# Reading a minibinder interface on peroxisomal trans-2-enoyl-CoA reductase

The target was peroxisomal trans-2-enoyl-CoA reductase from Pseudomonadota.

Target sequence: MISDRRGITINVVQPGPIDTDANPANGPMRDMLHSFMAIKRHGQPEEVAGMVAWLAGPEASFVTGAMHTIDGAFGA

Starting binder: SEIERAALREFQPRDGTFVVIVYDPEARTGLGEPSFRRIAAAVRRADPDLEVKLAFANGDPLVLVRLKPPPQ

Co-folded model of the target and the binder:
């Protein structure tokens, strides 16, 4: 059981291409990465952070045991 | 799973704790440790009440997140 009846949740967030110095949005991989995506841009670290903060917060108490993608439909 | 067990060991959560793990299995997007550091920093900025740790499982970076426990 991923969570238990004491109200503990556990969730995974799987990011897609994210705009960082190590993976820049305008870098040499841009066209190749965007070709696999429905939303053809890199995500921002702040977009990942928003989902993470929501899942860690009180409104997400019924959400548990899942892998949640935030990836512009990368590889879909 | 191993990453879920790692998070439970690291945080030892008590009742009502919501644990989030940022993880990219098999490095699907090519994100490595520097990108995970940037995500961790963004999570800390988004909500200062979150506890955020960078960790590794089998060489893969993880960002582990929960709300900080209330002070005793």
């Amino acid at each position: 059981m991923i969570s238990d009846r004491r109200g503990i949740t556990i969730n995974v967030v799987q990011p897609g291409p994210i705009d960082t110095d190590a993976n820049p949005a305008n870098g040499p991989m841009r066209d190749m990465l965007h070709s696999f995506m429905a939303i053809k841009r890199h995500g921002q670290p702040e977009e990942v952070a928003g989902m993470v903060a929501w899942l860690a917060g009180p409104e997400a108490s019924f959400v548990t045991g899942a892998m949640h993608t935030i990836d512009g439909a990368f590889g879909a | 799973s191993e990453i879920e067990r790692a998070a439970l060991r690291e945080f030892q959560p008590r009742d009502g704790t919501f644990v989030v793990i940022v993880y990219d299995p098999e490095a699907r997007t090519g994100l490595g440790e520097p990108s995970f550091r940037r995500i961790a920093a963004a999570v800390r900025r988004a909500d200062p009440d979150l506890e955020v740790k960078l960790a590794f499982a089998n060489g893969d970076p993880l960002v582990l997140v929960r709300l900080k426990p209330p002070p005793q």

All structures, and the effect of every substitution, were inferred from computer predictions rather than measured.

## The binder's central loop and second helix

Mutant 1 was E4Q+T29S. Binder Glu4 had rested against target Ile10, and Thr29 against target Gly16, Pro17 and Phe74. The pair was predicted to be neutral, and the starting design remained the current lead. Ser29 gained a hydrogen bond to the target's Pro15 backbone but left Phe74, possibly an even trade.

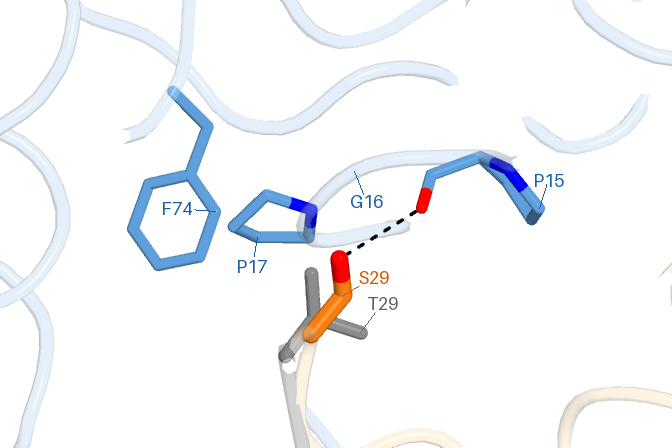
T29S beside target Pro15, Gly16, Pro17 and Phe74, with the old side chain gray, the new one orange and target residues blue. The close-ups each come from a single predicted structure, whose polar contacts are dashed; only those that persist from model to model count as bonds in the text.

Mutant 2 combined E4Q+R14I+R38L+L50E. The original residues had met target Ile10, Ile8 (faintly), Thr20 and Ala53, respectively. Predicted binding was much weaker, and no reliable placement of the binder emerged. A charge beside nonpolar Ala53 may have been costly, but there were no trustworthy contacts to check.

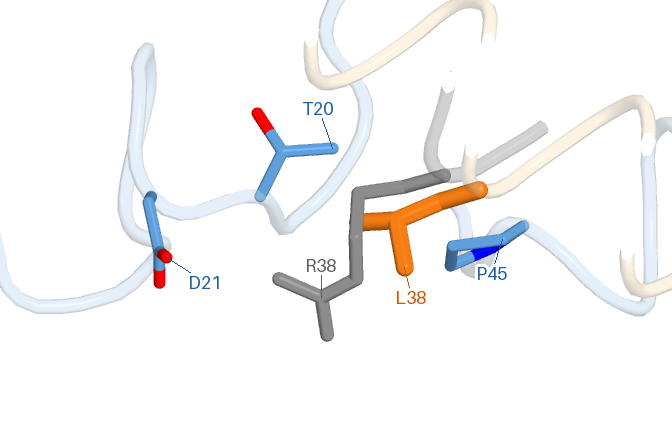
R38L with target Thr20, Asp21 and Pro45.

In mutant 3, R14K+R38E, the outgoing arginines had grazed target Ile8 and leaned on target Thr20, respectively. This was predicted to be beneficial and became the current lead. Lys14 remained peripheral, while Glu38 hydrogen-bonded to the target backbone at Asp21 and Ala22. Those bonds plausibly outweighed repulsion from Asp21, although neither substitution was tested alone.

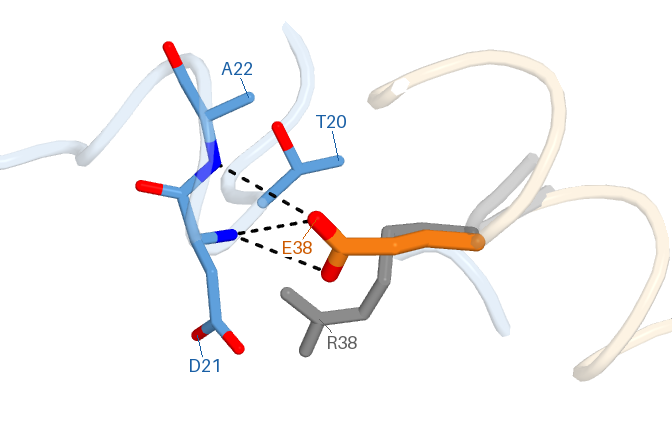
R38E with target Thr20, Asp21 and Ala22.

Mutant 4, E38K+I39M+V65I, replaced that glutamate along with Ile39 and Val65, which touched target Val48 and Val52, respectively. Predicted affinity was lower. Lys38 formed a salt bridge with target Asp21, and Met39 reached more of the target, but the backbone hydrogen bonds from position 38 disappeared. Pairing opposite charges was perhaps a poor replacement for them.

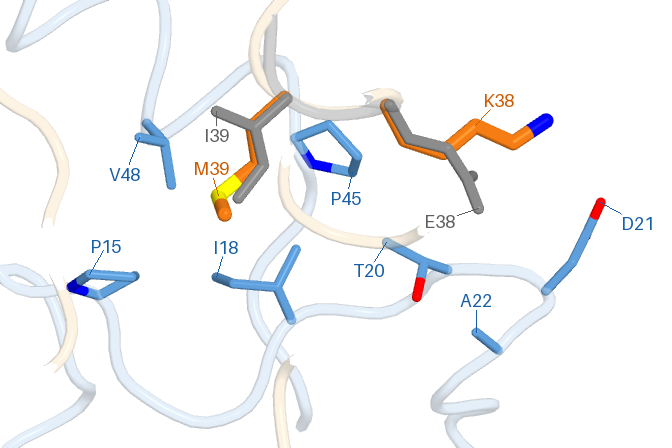
E38K+I39M among target Pro15, Ile18, Thr20, Asp21, Ala22, Pro45 and Val48.

## The paired strands and their flanking loops

Mutant 5 was V19M+L31S. Binder Val19 had paired its backbone with target Thr9 and Asn11 and touched Ile10, while Leu31 lay against target Pro15, Ile18 and Asn23. The change was expected to hurt binding. Met19 kept the valine's contacts, but Ser31 only brushed Asn23, making lost hydrophobic packing the likelier cause.

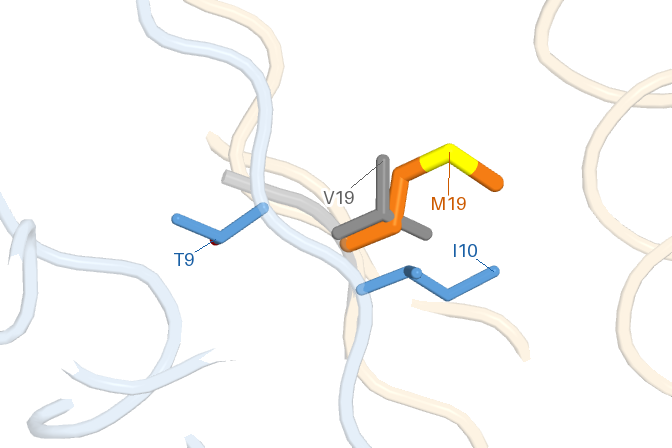
V19M with target Thr9 and Ile10.

Mutant 6 carried D15Y+T17F+E38Q+L67D. Asp15 had touched target Arg6, Thr17 had paired with target Thr9, Glu38 had held the Thr20–Ala22 loop, and Leu67 had skimmed target Ala56. The set was predicted to be deleterious. Phe17 lost the backbone pairing and took over target Gly57 and Pro58 from binder Phe18, while Gln38 lost the bond to Ala22. A new salt bridge from Asp67 to target Arg6 apparently did not compensate.

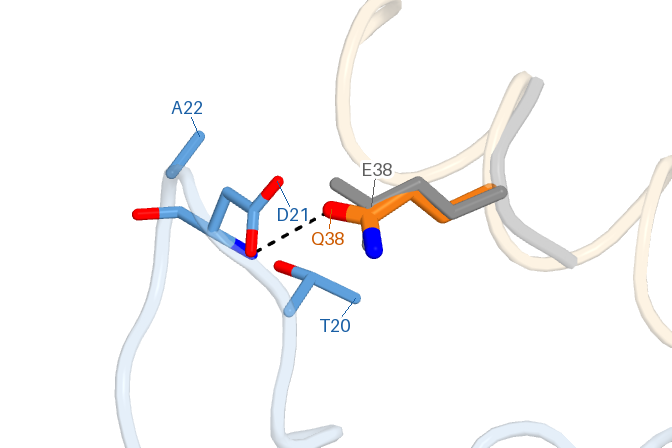
E38Q with target Thr20, Asp21 and Ala22.

Mutant 7, L31V+E38D, shortened the leucine lying on target Pro15, Ile18 and Asn23 and the glutamate bonded to the target's Asp21 and Ala22 backbone. Predicted binding was weaker. Val31 made only glancing contacts, and Asp38 touched only Thr20. Each kept its chemical character, which suggested that reach mattered at one or both sites.

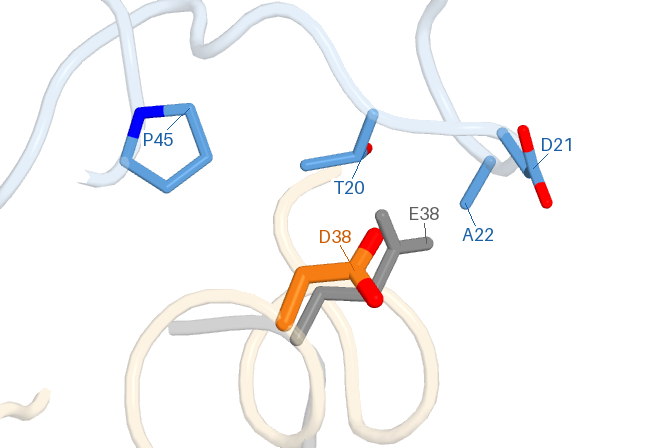
E38D with target Thr20, Asp21, Ala22 and Pro45.

Mutant 8, V19I+T29Q, altered the strand residue over target Ile10 and the loop residue against target Gly16 and Pro17. Predicted affinity was essentially unchanged, and the pair was not kept. Ile19 reproduced the valine's contacts, while Gln29 exchanged Pro17 for Phe74, suggesting some tolerance in this loop.

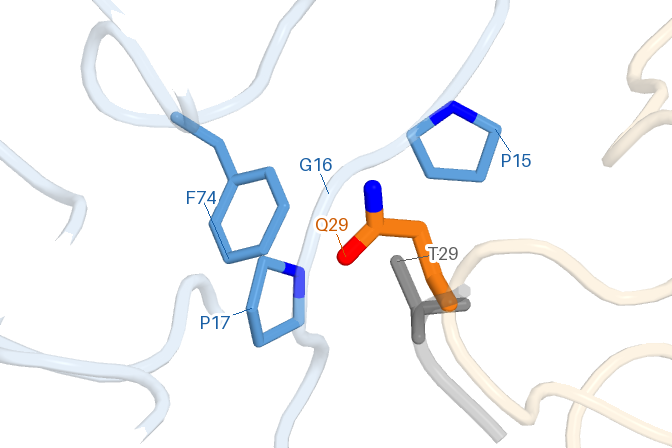
T29Q with target Pro15, Gly16, Pro17 and Phe74.

Mutant 9 was L8R+V19I+D47N. Leu8 and Val19 had both touched target Ile10, whereas Asp47 had no consistent partner. The combination was expected to enhance affinity and became the current lead. Ile19 preserved the strand pairing, Arg8 lightly met target Ile2, Ser3 and Ile10, and Asn47 grazed target Ala49 and Ala53. These modest contacts did not explain the gain.

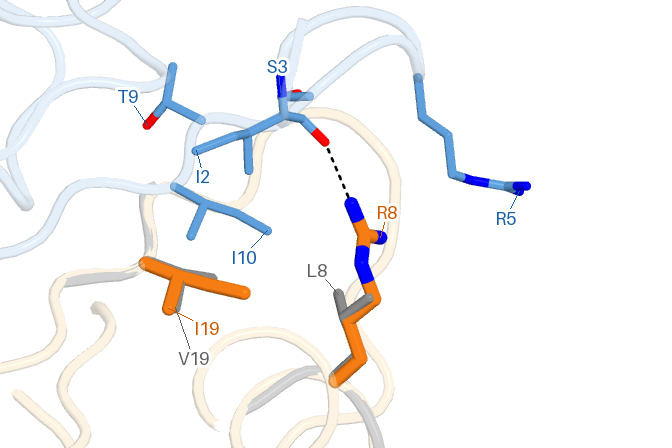
V19I+L8R with target Ile2, Ser3, Arg5, Thr9 and Ile10.

Mutant 10 introduced D15Q+I19N+I39E. Asp15 had touched target Arg6, Ile19 had covered target Ile10 within the paired strands, and Ile39 had met target Ile18 and Val48. Predicted affinity fell sharply. The binder shifted, with Val20 now pairing with target Thr9, Asn19 turning to target Thr9 and Ala56, and Glu39 leaving Val48. Polar groups at two hydrophobic sites probably disturbed the alignment.

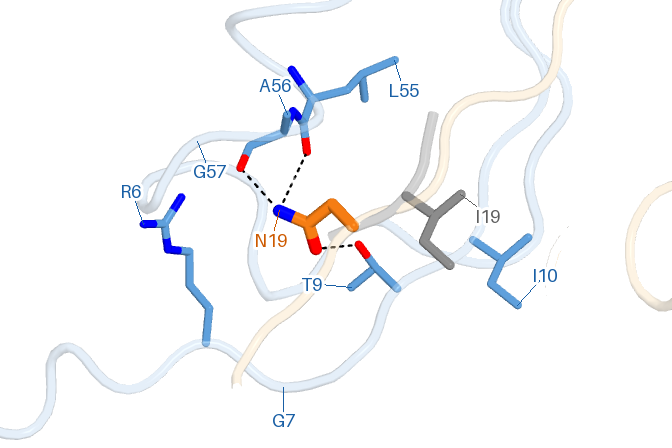
I19N with target Arg6, Gly7, Thr9, Ile10, Leu55, Ala56 and Gly57.

Mutant 11 was D15P+P25A+T29S+S35D. Asp15 had contacted target Arg6, Pro25 target Gln14 and Met67, and Thr29 target Gly16, Pro17 and Phe74; Ser35 had hydrogen-bonded to target Thr20. Predicted binding was stronger, making this the current lead. Pro15 and Asp35 retained their predecessors' partners. Ala25, which has the backbone NH that proline lacks, bonded to target Gln14, and Ser29 bonded to the target's Pro15 backbone. These bonds may have helped, though T29S had also been part of the neutral first mutant.

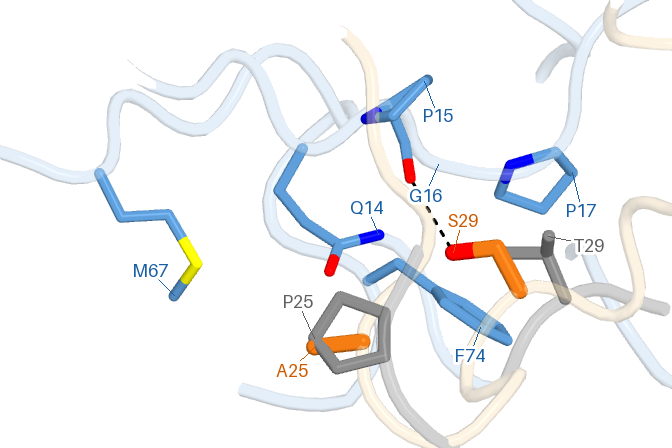
T29S+P25A with target Gln14, Pro15, Gly16, Pro17, Met67 and Phe74.

Mutant 12 combined E4P+I19L+Y23V+A42F. Glu4 and Ile19 had touched target Ile10, Tyr23 had paired with target Val13, and Ala42 had sat against target Pro45. It was predicted to be strongly deleterious. The strand bonds at 19 and 23 survived, but Pro4 lost contact and binder Val43 left target Val52. Proline may have distorted the first helix, or bulky Phe42 may have displaced the second.

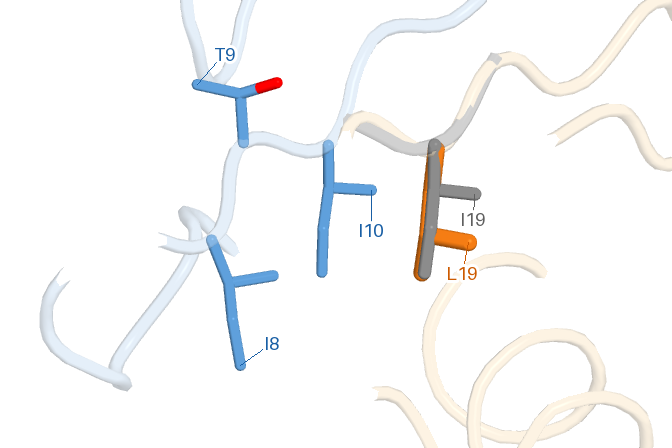
I19L with target Ile8, Thr9 and Ile10.

Mutant 13 was I19Y+D24M+A25V+V65F. Ile19 had covered target Ile10, Asp24 and Ala25 had hydrogen-bonded to target Gln14, and Val65 had touched target Val52. These substitutions were expected to reduce affinity greatly. Tyr19 moved to target Ile8, the Gln14 bonds vanished, and binder Gly16 and Thr17 lost their backbone pairing. The larger side chains probably could not fit with the strands in their original alignment.

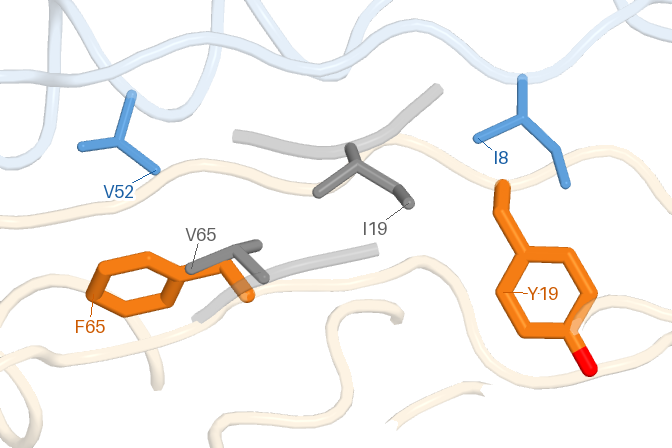
I19Y+V65F with target Ile8 and Val52, the old binder superimposed on the new pose.

## The target's helical face and strand edge

Mutant 14, E38R+A42L+R45D+L50V, changed Glu38 at target Thr20 and Asp21, Ala42 at target Pro45, Arg45 in its salt bridge with target Glu46, and Leu50 at target Ala53. Predicted affinity was far lower. Arg38 swung toward Pro45, Leu42 added Glu46, and neither Asp45 nor Val50 held a partner. Several anchors were lost together, which probably accounted for the drop.

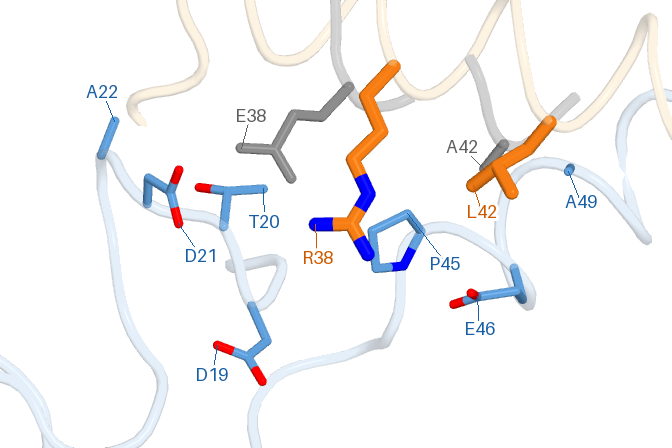
E38R+A42L with target Asp19, Thr20, Asp21, Ala22, Pro45, Glu46 and Ala49.

Mutant 15 was E4D+F18V+D35F+I39M. Phe18 had spanned target Thr9, Ala56, Gly57, Pro58 and Ser61, while Glu4, Asp35 and Ile39 had met target Ile10, Thr20 and Val48, respectively. The set was expected to hurt binding badly. Val18 reached only Ala56, Asp4 left Ile10, and Phe35 lost the hydrogen bond to Thr20. Broader contacts from Phe35 and Met39 seemingly could not offset these losses.

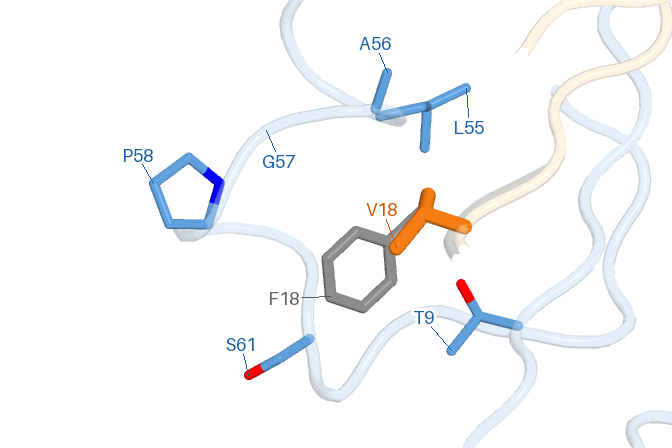
F18V with target Thr9, Leu55, Ala56, Gly57, Pro58 and Ser61.

Mutant 16 carried T17P+D35F+A42R+V65L. Thr17 had paired with target Thr9, Asp35 had bonded to target Thr20, and Ala42 and Val65 had touched target Pro45 and Val52, respectively. Predicted binding weakened greatly. Arg42 gained a salt bridge with target Glu46, but Phe35 again gave up the Thr20 bond. Pro17 stayed paired while neighboring Gly16 lost its bond to target Gly7, perhaps through backbone strain.

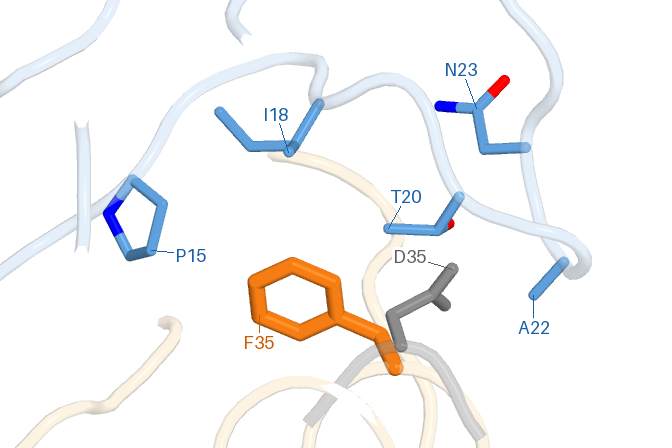
D35F with target Pro15, Ile18, Thr20, Ala22 and Asn23.

In mutant 17, R8V+I21F+E38M, Arg8 had touched target Ile10, Ile21 had covered target Val12 while pairing with Asn11 and Val13, and Glu38 had bonded to the target's Asp21 backbone. A large loss of affinity was predicted. Val8 moved to target Ile2, and Phe21 kept its pairing while extending to Ile10. Met38 still touched Thr20 and Asp21 but formed no hydrogen bond, hinting that contact alone was insufficient there.

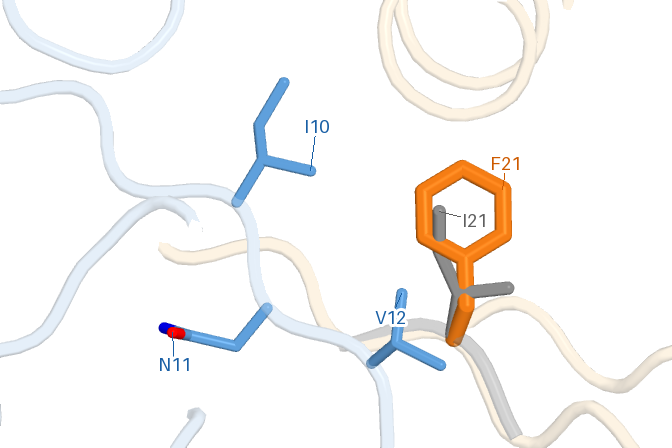
I21F with target Ile10, Asn11 and Val12.

Mutant 18 was E4Y+P13E+Y23R+D35R. The old residues had engaged target Ile10, Ile8, the Val13 backbone and Thr20, respectively. This combination was predicted to be highly deleterious. Tyr4 made broader contacts and Arg23 stayed paired, but Glu13 only brushed the target, and Arg35 abandoned Thr20 for the target backbone at Pro15 and Gly16. Bonds to target Gly7 and Gln14 also disappeared, suggesting that both ends of the paired strand had loosened.

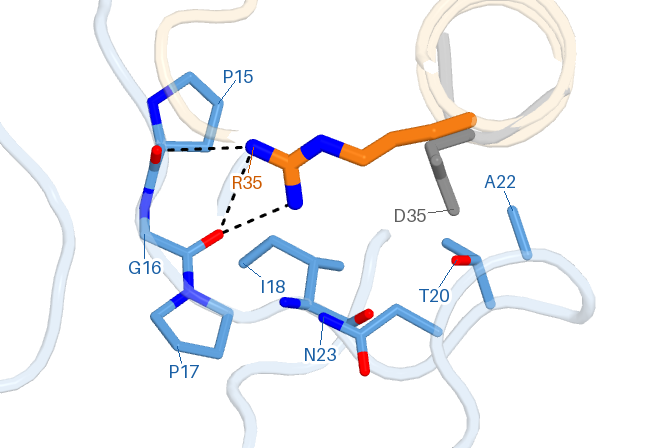
D35R with target Pro15, Gly16, Pro17, Ile18, Thr20, Ala22 and Asn23.

## The whole interface

Mutant 11 was the best design overall, carrying L8R+R14K+D15P+V19I+P25A+T29S+S35D+R38E+D47N. Its interface was modelled with confidence, and its predicted binding was much stronger than that of the starting design.

Final binder: SEIERAARREFQPKPGTFIVIVYDAEARSGLGEPDFREIAAAVRRANPDLEVKLAFANGDPLVLVRLKPPPQ

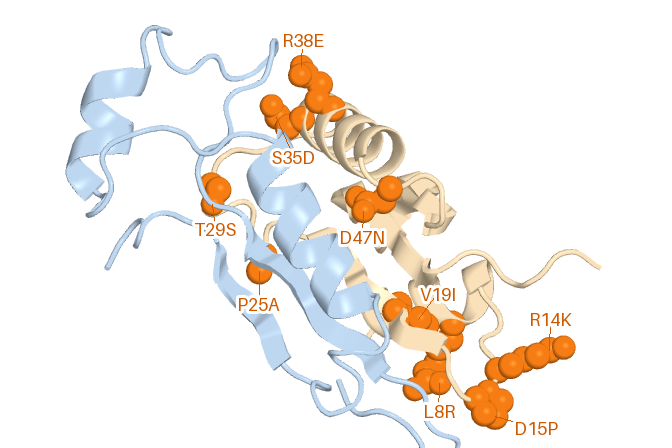
The final complex, with the target pale blue, the binder pale orange and side chains that differ from the start as orange spheres.

Since substitutions always came in groups, preferences at single positions remained inferences. The predictions favored a binder strand, residues 16–23, paired backbone to backbone with target Gly7–Val13. Its side chains were best left as Val or Ile at 19 over target Ile10, Ile at 21 over Val12, and a large aromatic at 18 across Ala56–Ser61. Nonpolar binder residues Val20, Ile39, Ala42, Val43, Leu50 and Val65 covered the target helix, with Arg45 meeting target Glu46 at the edge.

At the target's Gln14–Ala22 stretch, the predictions favored leucine's reach at binder position 31, hydrogen bonds from 24, 25 and 29, a small polar residue at 35 for Thr20, and glutamate at 38 for the Asp21 backbone. They disfavored combinations that put polar groups on hydrophobic sites, added bulk at 19, 21, 35, 42 or 65 beyond these residues, or traded backbone hydrogen bonds for salt bridges or broader contact.